# A nanobody against a Leptospira cofactor biosynthesis protein

The target is a dinitrogenase iron-molybdenum cofactor biosynthesis domain-containing protein from Leptospira, possibly just one domain of it: MPILVTIRPRHKINTKELQLFIKTENLTNISISKFQILFFAIDQQKQILIPEDRKTPELICSIEKKIQPNVIIKCHVGPFTYTNLWSSIQIQSISFTTEDQIRHVISEADLDDVTVWL

The starting binder is a nanobody (VHH) of 119 residues: QVKLQESGGGLVQPGESLTLSCAVSVRIDDKSSVGWYRQAPGKQREMVASIRRSGRIIYLDSVKGRFTVSRDNTKNTVKLQMNSLKPEDTAIYYCNAVFFETIDRQPYWGQGTQVTVSS

The two are predicted to dock like this:
């Protein structure tokens, strides 16, 4: 398990406002950089939502600086306002670069092992 | 409607043990993640122990070696064995489940059970 990502929504589900607070812990013994997590907000009809002031649905949190082993770094998404109520949030990708300059993407099958929703 | 019901909380002395149990009203299997969270007064909720759908188990660092989470899919129960309890473990403990059969991966929570470790 190379990382642990903790996600805390600020707002209750089934509302029009969304803000996420994200903590990322580097569990490897090497530094990582260029951490990125990408989400979509989903309504009760399972449609992907687009924030009112945007043309695209992607919610992105990025950390460009290096994250040393066993260090926790925070980022956040939003606040956003939607026309419709969001009911869930789907992670599309989690990626980061290790100090050997290799880009890693967490597979869909592994997302449950590396993420905790609060 | 998915319902989770915790039991087993109480008042104990430091060093004692408790077993928390959570009854889940629907089938839990390898398509679900289950676990235990806690919230002390004035603090944010934190994950204590979780069984991921892969079978991997994640523990909060401060409870490793003292707490053991398990599930019994035939009885639809999730348990937390809490040994060597400390005053810092005082909190309301919540059972949690996430089901991955649909795109809606919303967590379900129980009502909570109080654990108090006297100082």
């Amino acid at each position: 398990m190379p990382i642990l990502v903790t996600i805390r929504p600020r707002h209750k589900i089934n509302t029009k406002e969304l803000q996420l607070f994200i903590k990322t812990e580097n569990l490897t013994n090497i530094s990582i950089s260029k951490f990125q997590i990408l989400f979509f907000a989903i309504d009760q009809q399972k449609q992907i939502l687009i924030p009112e002031d945007r043309k695209t649905p992607e919610l992105i949190c990025s950390i460009e600086k290096k994250i040393q082993p066993n260090v926790i770094i925070k980022c956040h998404v939003g606040p956003f306002t939607y026309t419709n109520l969001w009911s869930s949030i789907q992670i599309q990708s989690i990626s980061f670069t290790t100090e050997d300059q290799i880009r890693h993407v967490i597979s869909e099958a592994d997302l449950d092992d590396v993420t905790v929703w609060l | 409607q998915v319902k989770l019901q915790e039991s087993g909380g109480g008042l104990v002395q430091p060093g004692e043990s408790l077993t928390l149990s959570c009854a889940v009203s629907v089938r839990i299997d390898d398509k679900s993640s289950v676990g235990w969270y806690r919230q002390a007064p004035g603090k944010q909720r934190e994950m204590v122990a979780s069984i991921r759908r892969s079978g991997r188990i994640i523990y909060l660092d401060s409870v490793k070696g003292r707490f053991t989470v398990s599930r019994d899919n035939t009885k639809n129960t999730v348990k937390l064995q809490m040994n060597s309890l400390k005053p810092e473990d005082t909190a309301i403990y919540y059972c949690n489940a996430v089901f991955f059969e649909t795109i809606d991966r919303q967590p379900y929570w129980g009502q909570g059970t109080q654990v108090t470790v006297s100082s």

The site on the target combines acidic helical residues (E108, D112, D113) with strand residues such as Q90, V116 and W117. The binder's loops, CDR1 to CDR3, meet at the acidic patch, while its framework rests against target R8, V116 and L118. Numbering is sequential along each chain and follows no antibody scheme.

All structures and binding outcomes here are computed predictions, not measurements. In each round a script mutates the best design so far, called the parent.

## CDR3 and CDR2 across the site

Problem: Binder P107, in CDR3, has no steady contact with the target. Does P107→Q weaken or strengthen predicted binding?

Solution: It strengthens it greatly, and Q107 is carried forward. The glutamine only grazes target W117, but its neighbours change partners. Binder R105 trades a salt bridge with target E108 for packing against W117, binder D104 hydrogen-bonds to target S88, and binder R53 gains a salt bridge to target D112. Removing the rigid proline may let the loop settle more favorably.

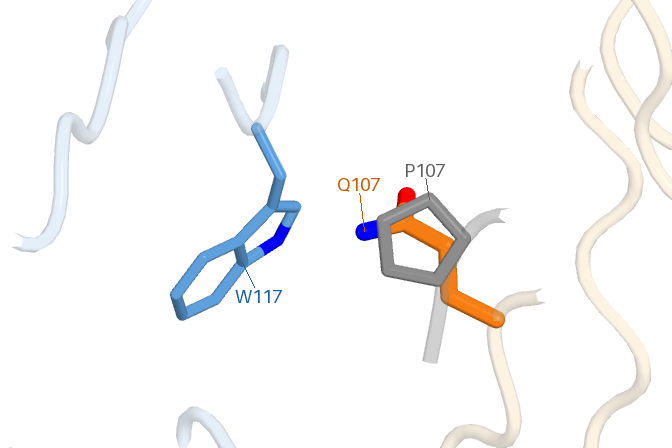
P107→Q beside target W117, with the old side chain gray, the new one orange and the target's residues blue. Each close-up shows one of several predicted models, with close polar atoms joined by dashes; a bond that most other predictions lack is treated as absent in the text.

Problem: Binder R53, in CDR2, meets target D112 through packing, a salt bridge and a hydrogen bond from its own backbone. Binder I103, in CDR3, brushes target I42 and Q90. Are R53→Y and I103→Y together likely to improve, impair or maintain binding?

Solution: They are predicted to impair it severely, so the parent stays. Y53 loses the salt bridge, Y103 finds no steady partner, and binder D104 lets go of target S88. Lost charge or added bulk could be responsible, and this round cannot separate them.

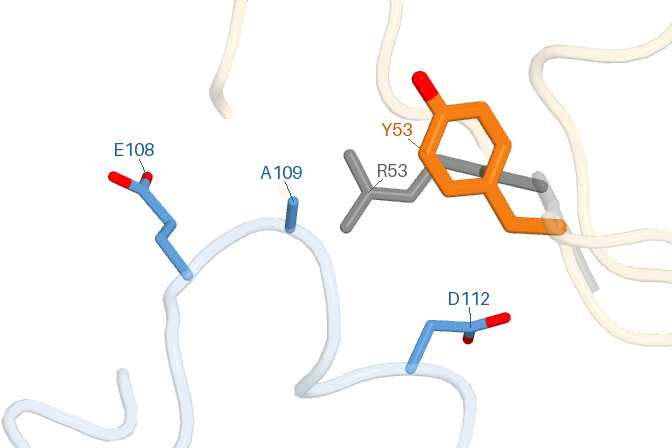
R53→Y with target E108, A109 and D112.

Problem: Binder S54, in CDR2, hydrogen-bonds to target D113. What happens to binding with S54→T?

Solution: Predicted binding decreases, and serine stays. Threonine keeps the bond and adds packing against D113, so the contacts do not explain the loss.

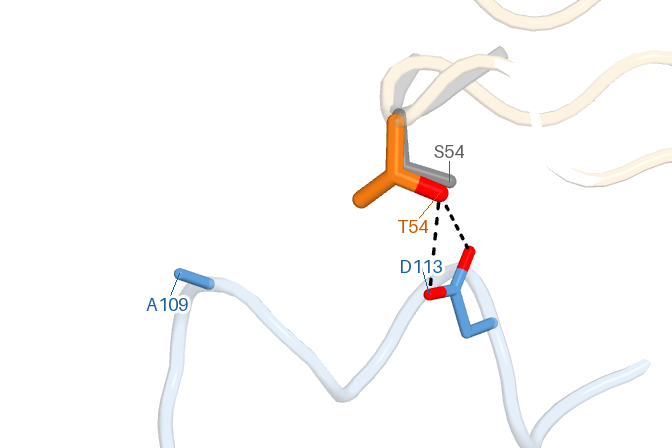
S54→T with target A109 and D113.

Problem: Binder R105, in CDR3, lies against target W117, and its backbone hydrogen-bonds to target Q90. Does R105→K weaken or strengthen binding?

Solution: It weakens modelled binding and is dropped. Lysine still reaches W117, but the bond to Q90 is gone. Since both side chains are positive, arginine's length or flat guanidinium group may help position the loop.

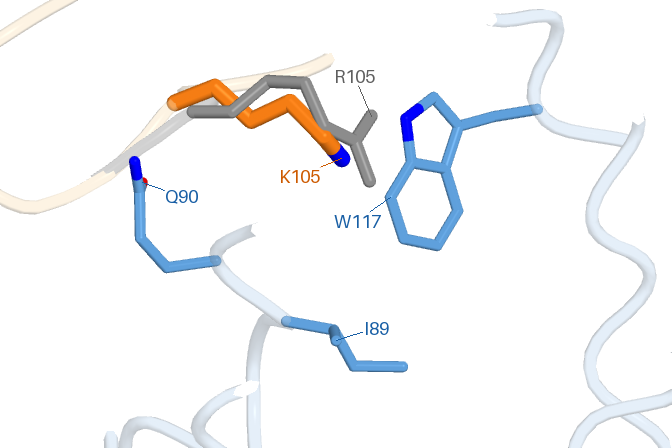
R105→K with target I89, Q90 and W117.

Problem: Binder R52, in CDR2, hydrogen-bonds to the backbone of target D112 and T115, presses against D112 and D113, and forms a salt bridge with D112. Is R52→S likely to improve, impair or maintain binding?

Solution: It is predicted to impair it greatly, and the parent stands. The binder can no longer be placed on the target with confidence. Serine is uncharged and probably too short to reach those backbone oxygens.

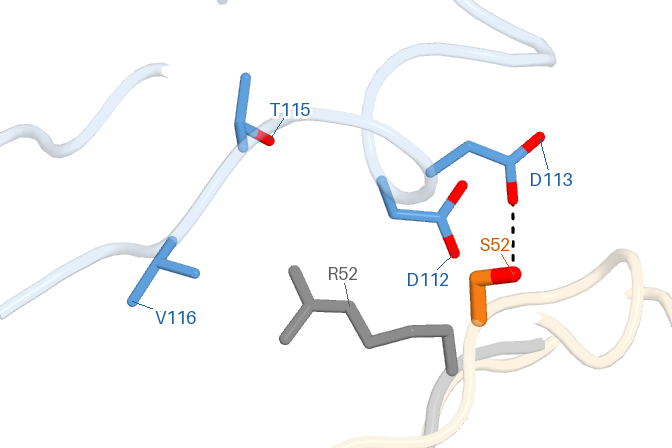
R52→S with target D112, D113, T115 and V116.

Problem: Binder I58, in CDR2, lightly contacts target D113, while binder R105 meets target Q90 and W117. What happens when I58→K and R105→Y come together?

Solution: Expected binding falls sharply, and neither is kept. No reliable bound arrangement emerges, so there are no contacts to show which mutation does the harm.

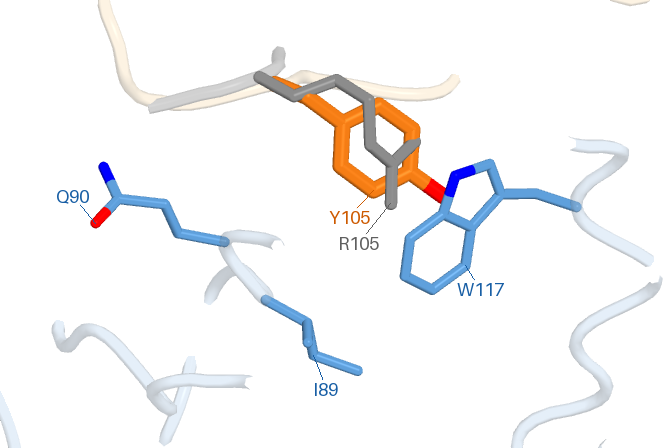
R105→Y with target I89, Q90 and W117.

## CDR3 near target D112 and K46

Problem: Binder F100, in CDR3, rests against target D112. Does F100→W weaken or strengthen binding?

Solution: It strengthens predicted binding, and W100 joins the parent. Tryptophan keeps the packing and adds a hydrogen bond to D112, probably through the ring NH that phenylalanine lacks. Binder I103 also settles against target E108. These gains appear to outweigh the loss of binder R53's salt bridge to target D112 and binder D104's bond to target S88.

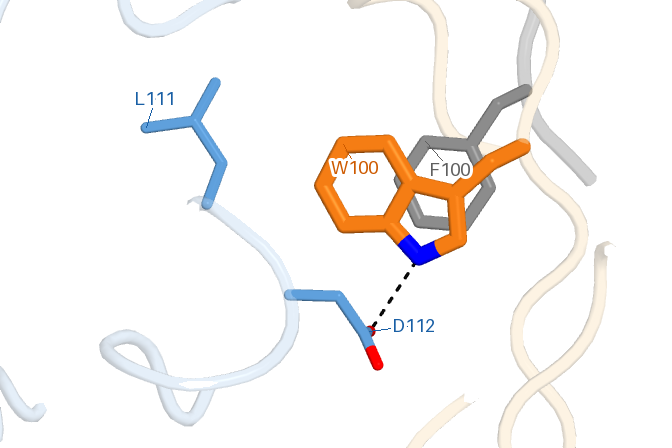
F100→W with target L111 and D112.

Problem: In this parent, binder D104 in CDR3 forms a salt bridge with target K46 and a hydrogen bond with target Q90. Would D104→T improve, impair or maintain binding?

Solution: It is expected to impair it, so aspartate stays. Threonine only skims target I42, K46 and Q90, although the backbone of binder R105 gains a bond to target S88. Losing the negative charge opposite K46 is the likely cost.

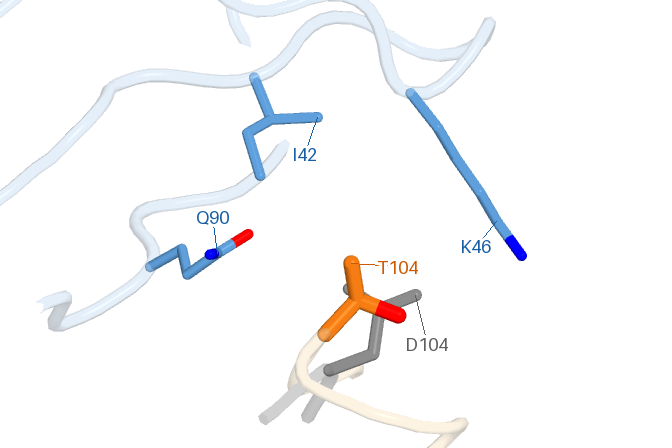
D104→T with target I42, K46 and Q90.

## CDR2 and the target backbone

Problem: Binder R52 holds target D112, D113 and T115, and its CDR2 neighbour R56 leans on target M1. What happens to binding with R52→K plus R56→G?

Solution: Computed binding decreases, and the pair is dropped. Lysine preserves the packing and the bonds to the target backbone but lacks the salt bridge, and glycine makes no steady contact. Binder I103 leaves target Q90, while binder Q44 gains a hydrogen bond to target R8. Neither mutation can be blamed alone.

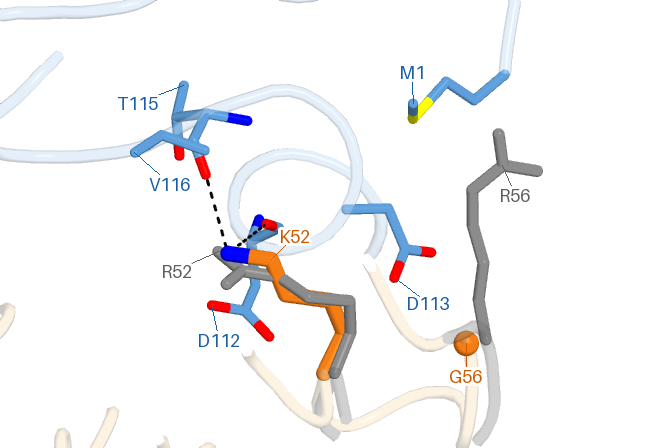
R52→K and R56→G with target M1, D112, D113, T115 and V116.

Problem: Binder R52 still pairs with target D112 and bonds to the backbone at D112 and T115. Does R52→L weaken or strengthen binding?

Solution: It greatly weakens predicted binding, leaving the parent unchanged. The model finds no convincing way to dock this variant. Leucine's side chain has neither charge nor a hydrogen-bond donor, which probably suits this oxygen-rich spot poorly.

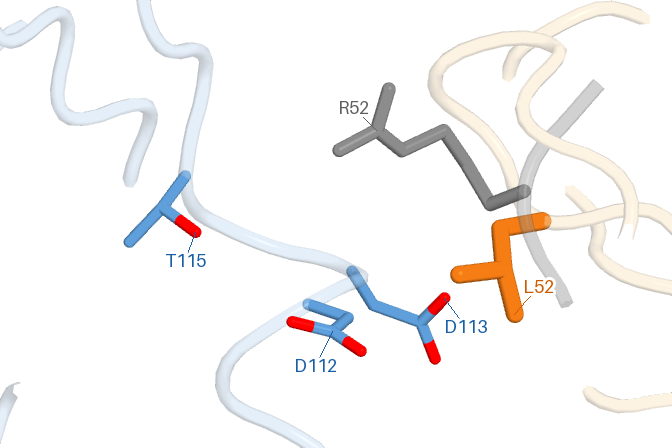
R52→L with target D112, D113 and T115.

Problem: Binder R52 has those same contacts, and binder T102, in CDR3, just reaches target E108. Are R52→K and T102→G likely to improve, impair or maintain binding?

Solution: They are predicted to improve it, and both enter the parent. K52 again keeps the packing and hydrogen bonds without the salt bridge, and G102 stays in faint contact with E108. Binder R53 and R105 gain hydrogen bonds to the backbone of target A109 and I89, respectively. The contrast with the earlier lysine pair suggests that glycine's flexibility may help CDR3, but neither mutation is tested alone.

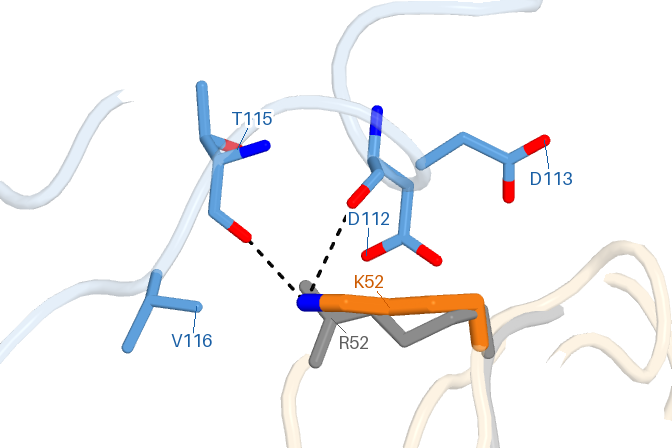
R52→K with target D112, D113, T115 and V116.

## CDR3 along the target strands

Problem: Binder I103 sits against target Q90 and E108. What happens to binding with I103→L?

Solution: Predicted binding stays about the same, and the parent keeps isoleucine. Leucine retains both contacts and its backbone bonds to E108, while binder Q107 loses a hydrogen bond to the backbone of target W117. The two similarly sized hydrophobic side chains seem to fit about equally well.

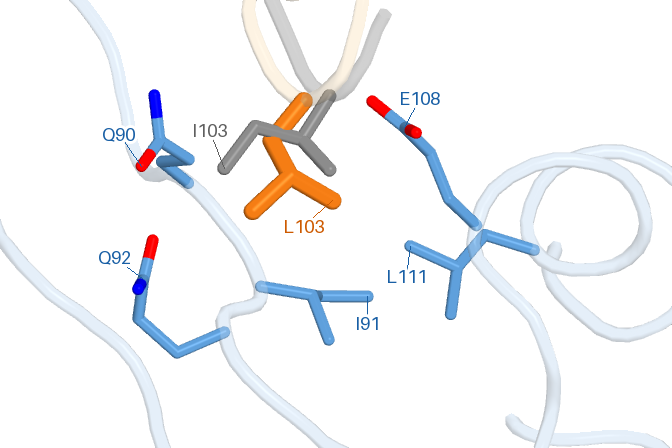
I103→L with target Q90, I91, Q92, E108 and L111.

Problem: In the parent, binder Q107 hydrogen-bonds to the backbone of target W117. Does Q107→R weaken or strengthen binding?

Solution: It weakens modelled binding by a wide margin and is dropped. Arginine keeps the bond and adds packing against W117. However, binder W100 loses its contact with target L111 and its bond to D112, and binder R53 loses its bond to target A109. The longer, charged side chain may shift the binder at the helical patch.

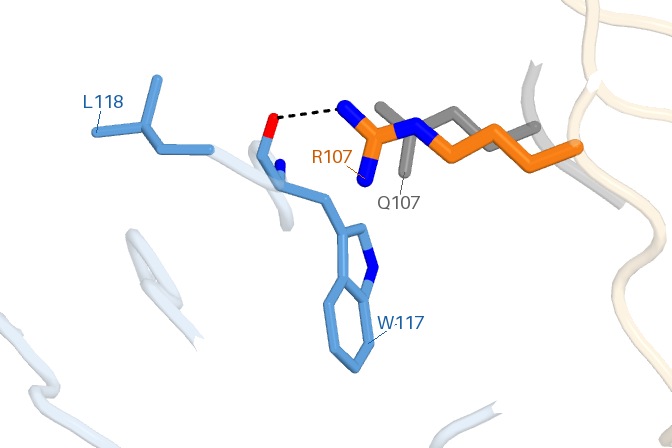
Q107→R with target W117 and L118.

## The three loops around the acidic patch

Problem: Binder S33, in CDR1, hydrogen-bonds to target D112. Would S33→F improve, impair or maintain binding?

Solution: It is expected to impair it severely, so serine stays. Phenylalanine lies against D112 but cannot supply the bond. Binder R53, I58 and W100 lose contacts with target A109, M1 and L111, respectively, though binder R56 gains a bond to the backbone of target D113. The ring probably crowds this part of the interface.

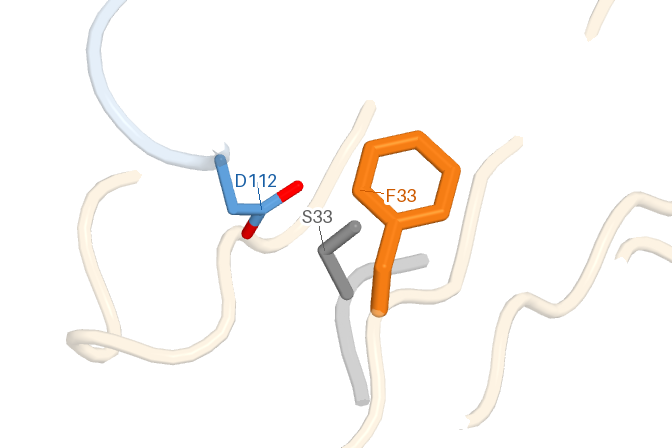
S33→F with target D112.

Problem: Binder K52 bonds to the target backbone at D112 and T115, while binder R53 bonds to it at A109 and also holds D112. What happens with K52→Y and R53→L together?

Solution: Predicted binding drops steeply, and the parent stands. The model gives no dependable complex. Removing two positive charges beside an acidic patch is a plausible cause, though each mutation's share is unknown.

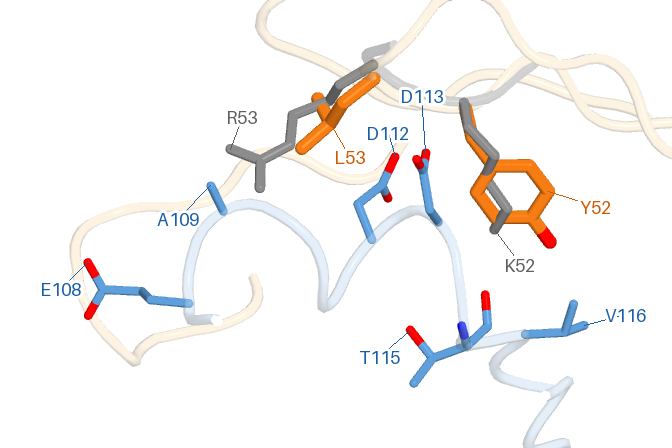
K52→Y and R53→L, laid onto the parent's pose, with target E108, A109, D112, D113, T115 and V116.

Problem: Binder Q107 retains its hydrogen bond to the backbone of target W117. Does Q107→L weaken or strengthen binding?

Solution: It weakens computed binding, and glutamine stays. Leucine makes only glancing contact with W117, and binder R53 loses its bond to target A109. Since arginine keeps the W117 bond yet fares poorly, this position seems to favor a side chain that is both polar and neutral.

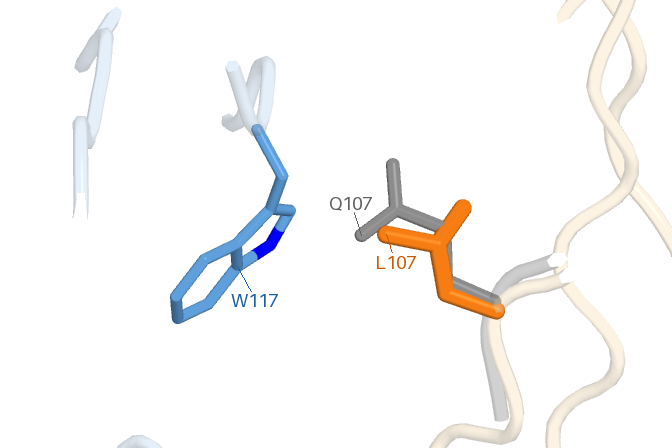
Q107→L with target W117.

Problem: Binder S54 hydrogen-bonds to target D113, and binder I103 rests against target Q90 and E108. Are S54→E and I103→D likely to improve, impair or maintain binding?

Solution: They are predicted to impair it greatly, and neither is kept. The binder's placement becomes uncertain. Each mutation puts a negative charge near an acidic target residue, so repulsion is a reasonable inference at either position or both.

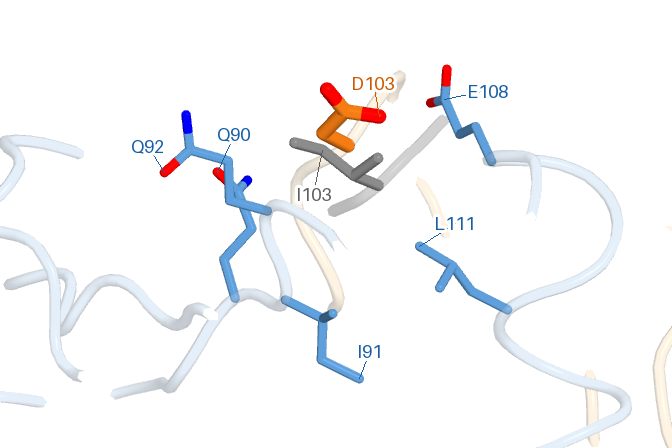
I103→D with target Q90, I91, Q92, E108 and L111.

## The whole interface

The best design carries P107→Q, F100→W, R52→K and T102→G. Its modelled interface is confident, and it is predicted to bind far better than the start.

Its sequence is: QVKLQESGGGLVQPGESLTLSCAVSVRIDDKSSVGWYRQAPGKQREMVASIKRSGRIIYLDSVKGRFTVSRDNTKNTVKLQMNSLKPEDTAIYYCNAVFWEGIDRQQYWGQGTQVTVSS

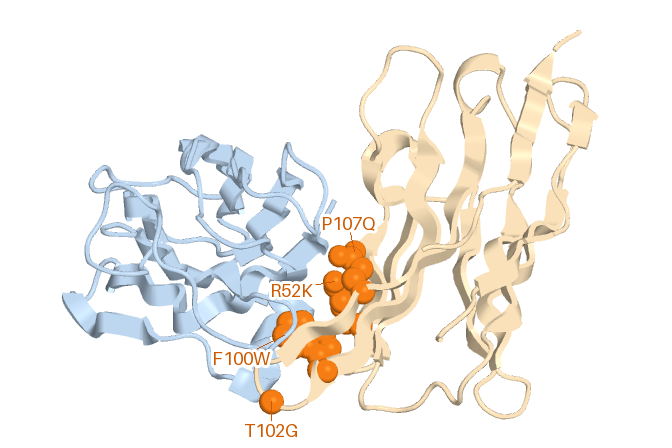
The final complex, with the target pale blue, the binder pale orange and the side chains that differ from the start shown as orange spheres.

The predictions favor a binder that surrounds target D112 and D113 with hydrogen-bond donors. That means small serines at binder positions 33 and 54, tryptophan at 100, arginine at 53, and lysine or arginine at 52. A long, positive side chain that reaches the target backbone seems to matter more at 52 than a salt bridge does.

In CDR3, they favor isoleucine or leucine at 103, aspartate at 104 facing target K46, and arginine at 105 and glutamine at 107 beside target W117. Glycine at 102 is supported only together with K52. Binder framework residues Y37, Q44, R45 and M47 cover target R8, V116 and L118, but their preferences are untested.

The predictions argue against short or nonpolar side chains at 52, extra bulk at 33 or 54, and probably new acidic residues facing the acidic patch. Even conservative swaps such as S54→T and R105→K lower predicted binding, and an added local contact is worth judging alongside what the other loops lose.